# Reading changes in a minibinder against a DUF4174 domain-containing protein

The surface that this binder covers on its target, a DUF4174 domain-containing protein, is built from helices, strands and loops, and mixes hydrophobic side chains with polar and acidic ones. The binder is a 78-residue minibinder with three helices.

Target sequence: MRSALILSITLLYSATAWTYPAYATHYQHRSVIYFAPTNDEHVKQFLLETLINDCELQDRDLITMVVTEDGFTNPVWVKHEFNLSALFDVYDVKPGSHTAVLIGKDGTEKLRWGKQTNWELIKQTIDVMPIRQYEIETRNSPCSA

Starting binder sequence: QPPPSPSEARRARFFRKAKALFKKNGFSERGIHLLLRLFHRYLANLGEDFDEDDDFDEELALEFIAFLRDGPRPRRFQ

A model of the two together, with the target as the first chain:
């Protein structure tokens, strides 16, 4: 009886941990990190495109970041919390390149590309993931009327 | 929701411990979000030194935090 009661309480806590929302085993967001040498026309174009695609990015829980070798970041708080050269090192970004990466909710890199972003490829890549299929079936799109 | 696989459960436990350590070391919630992605990538880059079966290595996480705050350390000789 004492062991059964203790086990029951432990099992309830363990069961609630297993039934936590998906973000307990995955990050809440997908990410695009756009690396560049400077805040140049390619960076400005990327940022404009994130605004154009804003609803579809939100629908996929996709946040975007820009990091440049000369110290520009979007959002601005990134450069205040992190050494930017460490960010380049972790993602193995060559100096002088424009390199962007798509990171899934499981934290793994899914795509890597250069100057020009193919938003349709990004959406297609996300939309075939099992986690995304579950989201589509269980959540309302913010882009719908 | 389906229950996590064994590797997902290990990752979730690891994530909770890492998040607690990062909060204790002064990272904001938004910073913790980025830091966890970077840590995941950093561990993957270590290759055979990364072992999903090992418990959370706090000393390694503190070294990674120092790397992210201070940048790459100078090499002993170049």
């Amino acid at each position: 009886m004492r062991s059964a009661l203790i086990l029951s309480i432990t099992l309830l806590y363990s069961a609630t941990a297993w039934t936590y929302p998906a973000y307990a085993t995955h990050y809440q967001h997908r990410s695009v990190i756009y690396f560049a040498p400077t805040n140049d026309e390619h960076v400005k174009q990327f940022l404009l495109e994130t605004l154009i695609n804003d609803c579809e990015l939100q629908d996929r829980d996709l946040i975007t970041m820009v990091v440049t070798e000369d110290g520009f970041t979007n959002p601005v708080w990134v450069k205040h919390e992190f050494n930017l050269s460490a960010l380049f090192d972790v993602y193995d970004v060559k100096p002088g390149s424009h390199t962007a990466v798509l990171i899934g909710k499981d934290g793994t890199e899914k795509l890597r590309w250069g100057k020009q972003t193919n938003w349709e490829l990004i959406k297609q890549t996300i939309d075939v993931m099992p986690i995304r299929q579950y989201e589509i079936e269980t959540r309302n799109s913010p882009c719908s009327a | 929701q389906p229950p996590p696989s064994p590797s997902e459960a290990r990752r979730a436990r690891f994530f909770r411990k890492a998040k607690a350590l990062f909060k204790k070391n002064g990272f904001s919630e938004r910073g913790i979000h980025l830091l966890l992605r970077l840590f995941h990538r950093y561990l993957a880059n270590l290759g055979e030194d990364f072992d999903e079966d090992d418990d959370f290595d706090e000393e390694l996480a503190l070294e990674f935090i120092a790397f992210l705050r201070d940048g790459p350390r100078p090499r002993r000789f170049q």

All structures and binding effects here are computed predictions, not experimental findings. Each mutant is made from the running best, initially the starting design, and compared with it.

## 1. R41M

Q: Does the R41M mutant retain, exceed or fall short of the binding of the running best?

A: It is predicted to fall short and is set aside. In binder helix 2, Arg41 lies against target Val90 and Tyr91, hydrogen-bonds to the Val90 backbone and forms a salt bridge with Glu109. The mutant cannot be placed reliably, plausibly because methionine cannot supply those polar links.

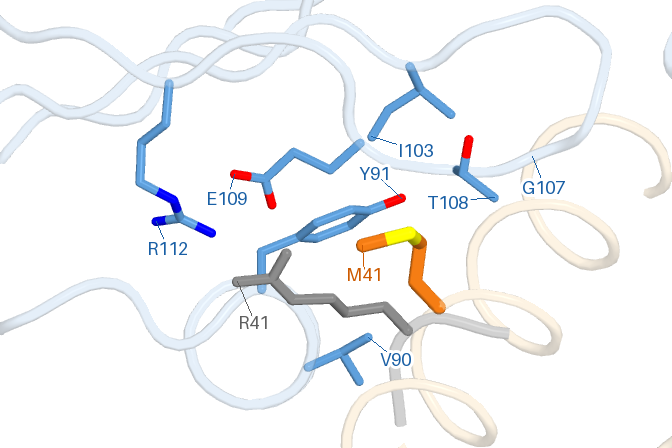
R41M, with the old side chain gray, the new one orange and target residues, including Val90, Tyr91 and Glu109, blue. The close-ups each come from a single predicted structure, whose polar contacts are dashed; the text follows the consensus of the predictions, so the two can differ.

## 2. R30K and R37G

Q: Do R30K and R37G weaken binding?

A: No, predicted binding looks unaffected, and the running best stays. In binder helix 2, Lys30 keeps arginine's contact with target Trp77 but loses the Glu81 salt bridge. Gly37 gives up packing against target Tyr27 and hydrogen bonds to His29 and Ser31. The binder shifts, and its Asp70 backbone gains a hydrogen bond to target Asn83, which may compensate.

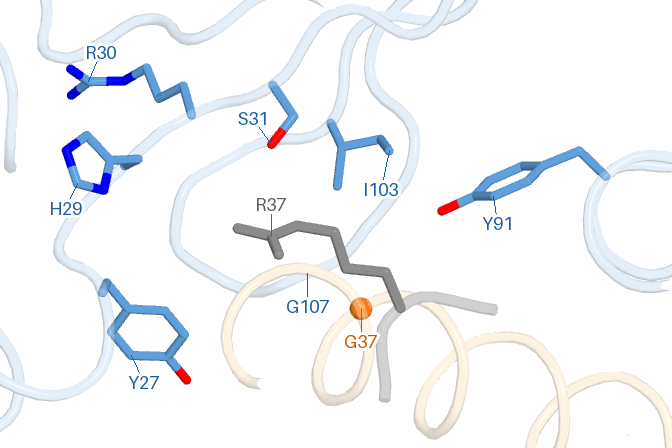
R37G near target Tyr27, His29, Ser31, Tyr91 and Gly107.

## 3. F15Y and D70S

Q: Are F15Y and D70S likely to hurt the interaction with the target?

A: Yes, they are predicted to hurt it, and neither is kept. Binder Phe15 in helix 1 rests against target Tyr27, while Asp70 in helix 3 only grazes target Asn83. With no dependable model of the mutant complex, neither change can be singled out.

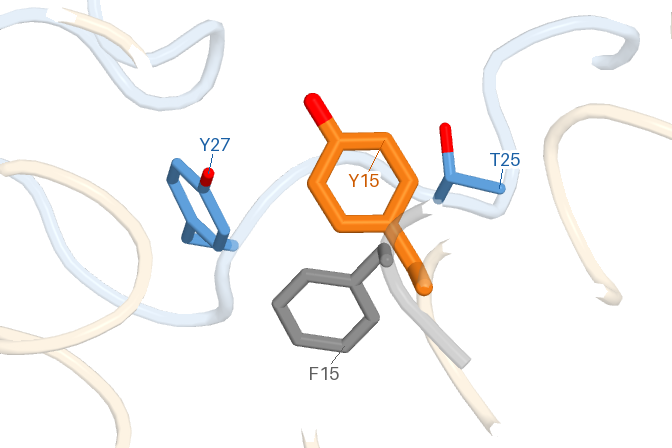
F15Y beside target Thr25 and Tyr27.

## 4. L38Y

Q: How does L38Y affect how well the binder recognises the target?

A: Predicted recognition suffers, so leucine stays. Binder Leu38, in helix 2, nestles among target Phe82, Leu87, Val90 and Tyr91. The mutant's placement is uncertain, but a larger ring with a polar hydroxyl probably suits this hydrophobic spot poorly.

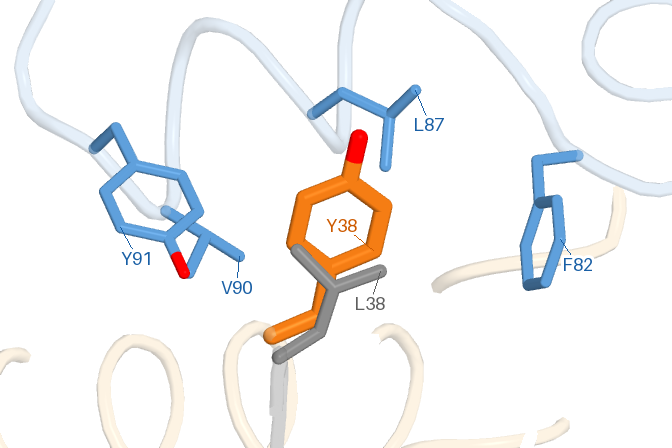
L38Y, laid onto the earlier pose, among target Phe82, Leu87, Val90 and Tyr91.

## 5. F15Y, R41M and F67Y

Q: What happens to binding when the binder carries F15Y, R41M and F67Y?

A: Binding is expected to deteriorate, and the mutant is dropped. Besides altering binder Phe15 and Arg41 again, it adds a hydroxyl to Phe67, which reaches from helix 3 to target Ala86, Asp89 and Val90. No clear binding arrangement emerges. R41M is unfavorable alone, so this says little about either tyrosine.

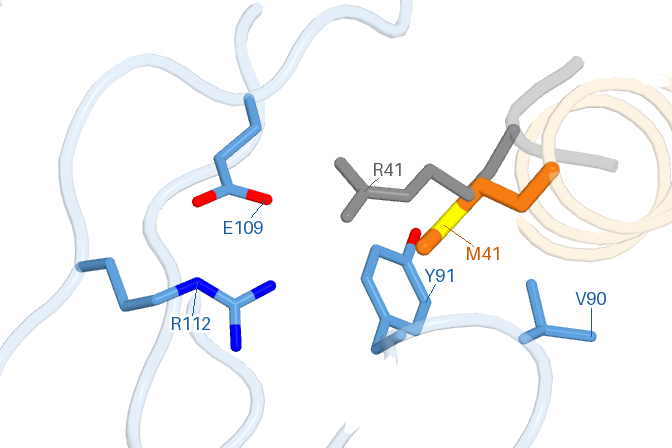
R41M, laid onto the earlier pose, near target Val90, Tyr91, Glu109 and Arg112.

## 6. F67N and P72E

Q: With F67N and P72E, does binding match, exceed or fall short of the running best?

A: It falls short in the prediction, and both changes are discarded. Asparagine removes the ring of binder Phe67, while glutamate replaces loop residue Pro72, which touches target Ser85 and Asp89. Lost packing or repulsion from Asp89 could be responsible, though the new contacts cannot be modelled reliably.

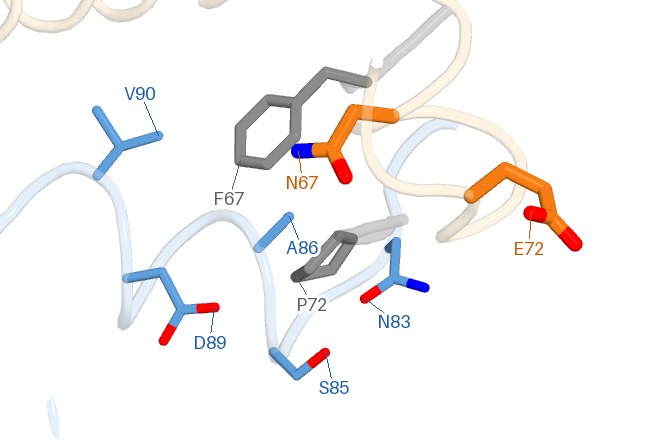
F67N and P72E near target Ser85, Ala86, Asp89 and Val90.

## 7. L34Y

Q: Does L34Y weaken binding?

A: Yes, it is predicted to, so Leu34 remains. This leucine in binder helix 2 sits against target Met65 and Phe82. The mutant has no well-defined position on the target, perhaps because burying a hydroxyl among such nonpolar neighbours is costly.

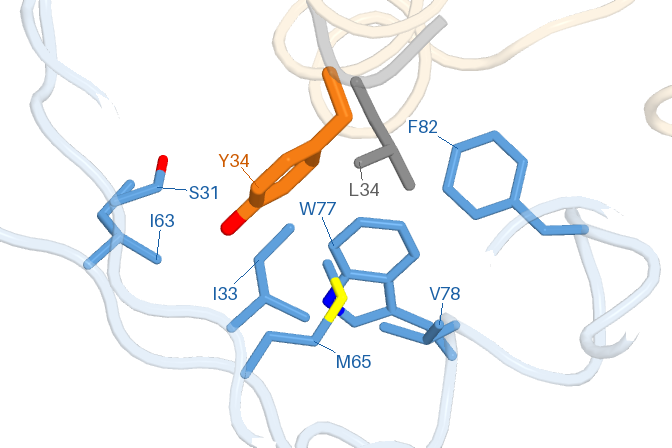
L34Y among target Ile33, Met65, Trp77, Val78 and Phe82.

## 8. R30P

Q: Is R30P likely to hurt the interaction?

A: No, it is predicted to help, and this mutant becomes the running best. Binder Pro30 keeps the contact with target Trp77 and gives up the Glu81 salt bridge. Binder Leu34 now also reaches Trp77, and binder Phe64 meets target Val90. Proline's rigid ring may steady the beginning of helix 2 and favor closer packing.

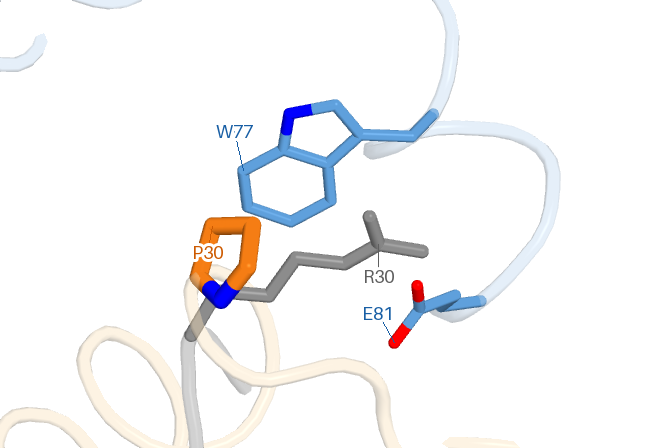
R30P beside target Trp77 and Glu81.

## 9. P2F and D70T

Q: What effect do P2F and D70T have on recognition of the target?

A: Modelled recognition improves, and both changes carry forward. Binder position 2, in the opening loop, goes from brushing target Trp18 to brushing Thr16. Thr70 keeps the backbone hydrogen bond that Asp70 makes to target Asn83 in the running best, and binder Ala12 loses contact with target Thr25. These contacts do not explain the gain.

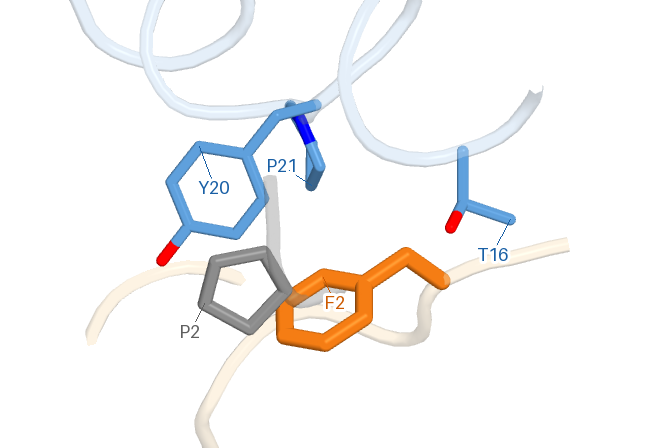
P2F, with the old binder laid onto the new pose, near target Thr16, Tyr20 and Pro21.

## 10. L68F

Q: What happens to binding when the binder carries L68F?

A: Predicted binding deteriorates sharply, and the change is rejected. Binder Leu68, in helix 3, leans on target Phe82, and its backbone hydrogen-bonds to that of target Asn83. The mutant cannot be positioned with confidence; the ring may be too bulky for its present surroundings.

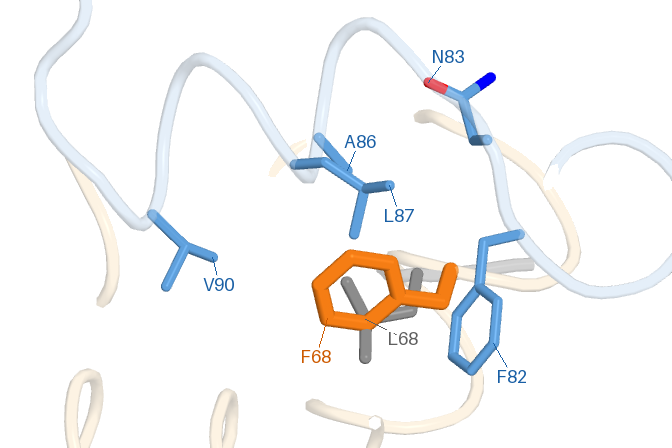
L68F, laid onto the earlier pose, near target Phe82, Asn83, Ala86, Leu87 and Val90.

## 11. R69K and P72K

Q: Does the mutant with R69K and P72K retain, exceed or fall short of the binding of the running best?

A: It is computed to exceed it and takes its place. Binder Lys69 in helix 3, like the arginine, only skims target Glu81 and Asn83, and position 72 has no stable contact before or after. The benefit may be indirect: binder Arg73 gains a salt bridge with target Asp89 and binder Phe67 gains contact with target Val90, although binder Asn45 loses its hydrogen bond there.

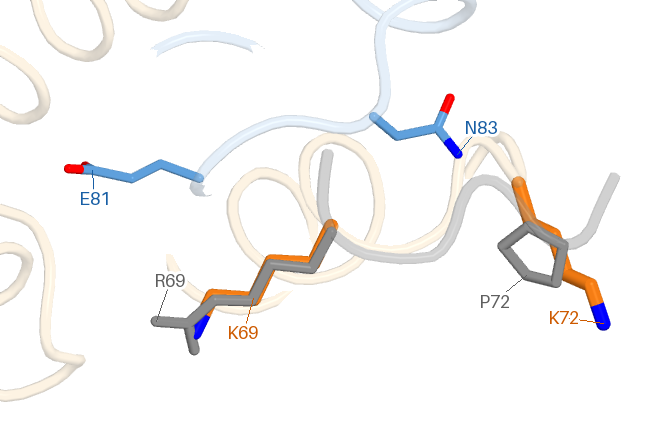
P72K and R69K with target Glu81 and Asn83.

## 12. L35F and G71H

Q: Do L35F and G71H weaken binding?

A: Yes, predicted binding weakens, and neither is adopted. Binder position 35 in helix 2 touches target Phe82 with either side chain. Where loop residue Gly71 hardly reaches the target, His71 lies against target Ser85, Ala86 and Asp89 and hydrogen-bonds to Asp89. Added contacts do not explain a loss; crowding or the removal of glycine's flexibility might.

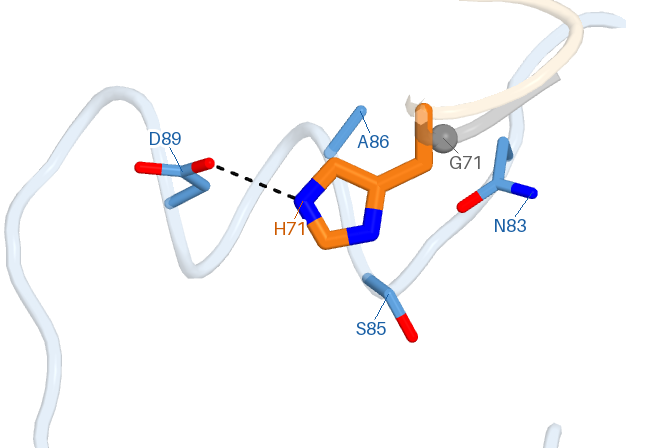
G71H beside target Asn83, Ser85, Ala86 and Asp89.

## 13. R41N, K69Q and T70L

Q: Are R41N, K69Q and T70L likely to hurt the interaction?

A: Yes, they are predicted to hurt it badly, and the running best stands. Binder Asn41 still touches target Tyr91 but loses arginine's hold on Val90 and its salt bridges, which now involve target Asp92 as well as Glu109. Binder Gln69 stays marginal, Leu70 loses the backbone hydrogen bond to target Asn83, and the binder shifts. Losing Arg41 is a likely contributor, though it is not isolated here.

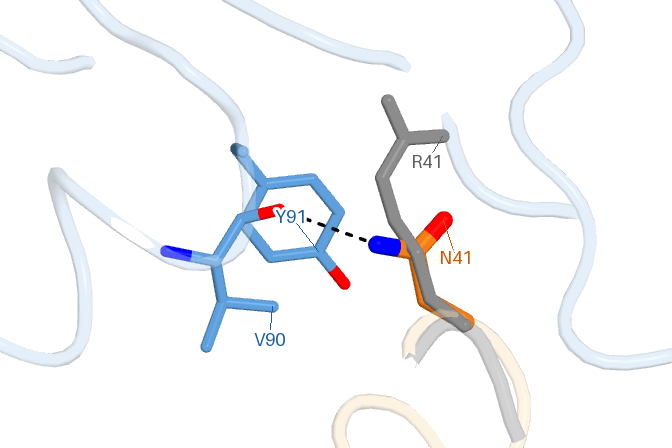
R41N, with the old binder laid onto the new pose, beside target Val90 and Tyr91.

## 14. F15L

Q: How does F15L affect recognition of the target?

A: Recognition is predicted to improve, making this the running best. Binder Phe15 rests on target Tyr27, whereas Leu15 finds no lasting contact in this mutant. Binder His40 also loses a hydrogen bond to Tyr27. The contacts leave the improvement unexplained.

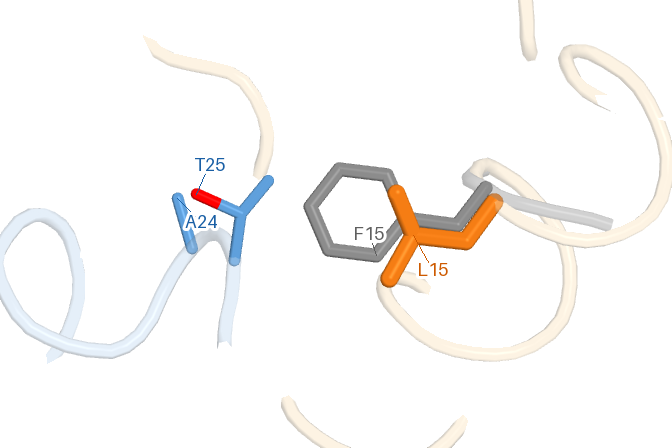
F15L, with the old binder laid onto the new pose, near target Ala24 and Thr25.

## 15. L68F

Q: What happens to binding when the present running best carries L68F?

A: Computed binding again deteriorates greatly, and Leu68 stays. Binder Phe68 keeps leucine's contacts with target Phe82 and Asn83 and adds Ala86, Leu87 and Val90. However, binder Phe64, one helical turn away, loses its contact with Val90, suggesting that the rings compete for space.

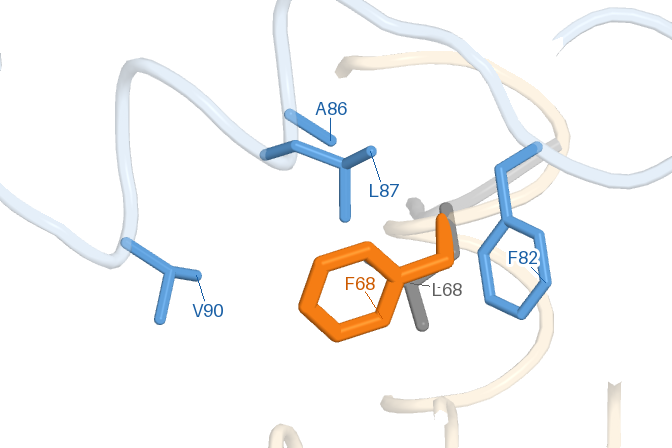
L68F among target Phe82, Ala86, Leu87 and Val90.

## 16. R41V

Q: Does the R41V mutant match, exceed or fall short of the running best?

A: Its predicted binding falls far short, and it is discarded. Binder Val41 still sits against target Val90 and Tyr91, but the hydrogen bond to the Val90 backbone and the salt bridges with Asp92 and Glu109 vanish. Packing alone appears insufficient here.

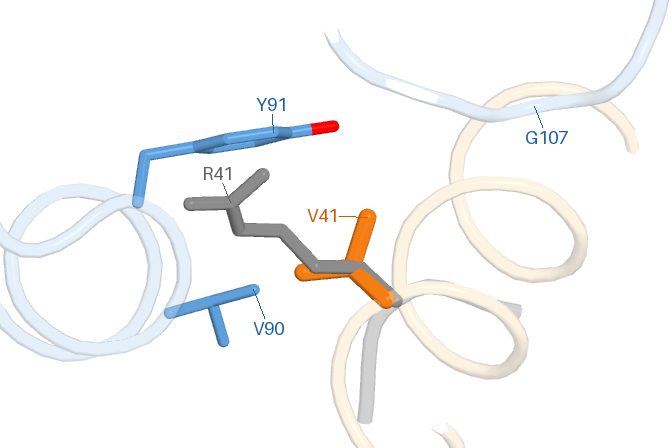
R41V, with the old binder laid onto the new pose, near target Val90, Tyr91 and Gly107.

## 17. R37P, F64A and L68F

Q: Do R37P, F64A and L68F weaken binding?

A: No, they are predicted to strengthen it, and all three carry forward. Binder Pro37 loses arginine's hydrogen bonds to target His29 and Ser31, keeps Ile103 and adds Tyr27. Binder Ala64 withdraws from target Val90, while Phe68 trades target Phe82 for Ala86 and Val90 and preserves the backbone link to Asn83.

Elsewhere, binder Pro4 meets target Tyr20 and binder Arg11 engages target Thr25, while Arg41 loses its bridge to target Asp92. Shrinking position 64 plausibly makes room for Phe68, but no mutant separates that effect from R37P.

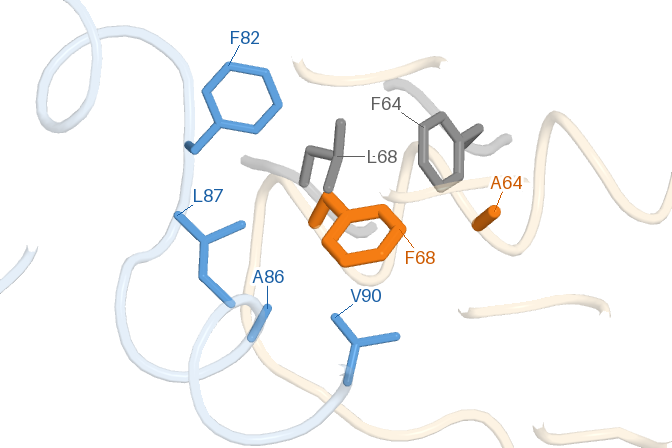
L68F and F64A near target Phe82, Ala86, Leu87 and Val90.

## 18. H33Y and L34F

Q: Are H33Y and L34F likely to hurt the interaction?

A: No, the predicted interaction stays about the same, and the running best is unchanged. In binder helix 2, Tyr33 touches target Gln28 and His29 as histidine does. Phe34 keeps target Met65, Trp77 and Phe82, losing Val78 and adding Ile33 and Leu87. A ring seems tolerable, hinting that the hydroxyl is the trouble in L34Y, although the surrounding binder differs.

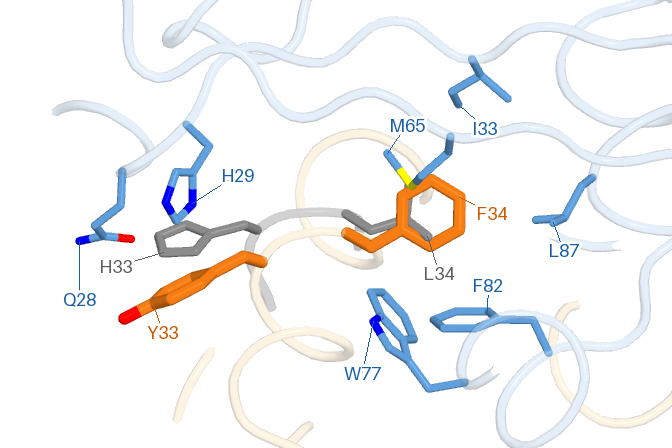
L34F and H33Y near target Gln28, His29, Met65, Trp77 and Phe82.

## 19. A9T and F27I

Q: What effect do A9T and F27I have on recognition?

A: Modelled recognition suffers, and neither is kept. In binder helix 1, Thr9 loses alanine's faint contact with target Tyr20. Binder loop residue Phe27 lies against target Phe82, which Ile27 scarcely reaches. Binder Leu38 also parts from Phe82, and Ala12 from Tyr20, so thinner packing at either site may be responsible.

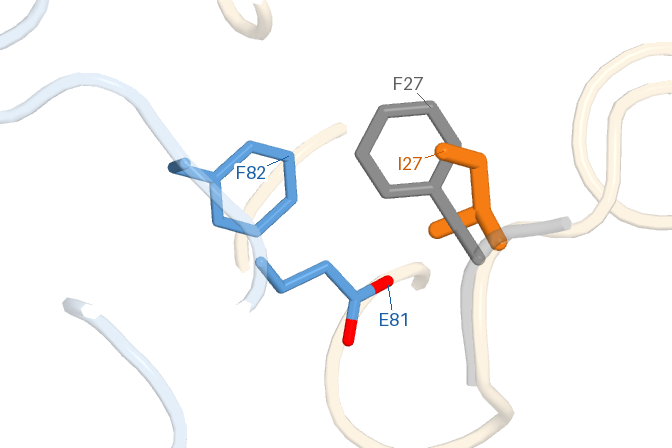
F27I beside target Glu81 and Phe82.

## What this target wants from a binder

The overall best is mutant 17, predicted to bind far better than the starting design. It carries P2F, F15L, R30P, R37P, F64A, L68F, R69K, D70T and P72K.

Final binder sequence: QFPPSPSEARRARFLRKAKALFKKNGFSEPGIHLLLPLFHRYLANLGEDFDEDDDFDEELALEAIAFFKTGKRPRRFQ

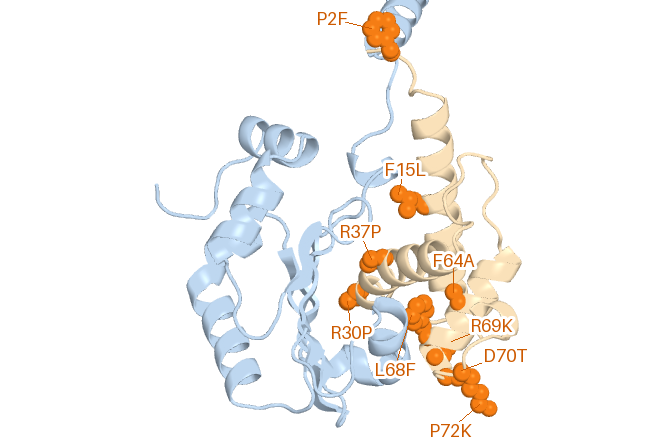
The final complex, with the target pale blue, the binder pale orange and side chains that differ from the start as orange spheres.

The predictions favor a hydrophobic centre, with binder Phe27, Leu34, Leu35 and Leu38 gathered around target Phe82 and binder Pro30 against target Trp77. Binder Phe67 and Phe68 cover the target helix around Ala86 and Val90, with Phe68 favored only alongside Ala64 and Pro37. Leucine is preferred at binder position 15, where in the final model it meets target Thr25, His26 and Tyr27.

Among polar residues, the clearest preference is for binder Arg41, long and positive enough to reach both the target's Val90 backbone and Glu109, despite target Arg112 nearby. The final model also has backbone hydrogen bonds from binder positions 68 and 70 to target Asn83, and a salt bridge from binder Arg73 to target Asp89.

The predictions argue against the neutral replacements tried at binder position 41, tyrosine at 34 or 38, and phenylalanine at both 64 and 68. They favor side chains that fit alongside their neighbours, since extra contacts alone do not ensure better predicted binding.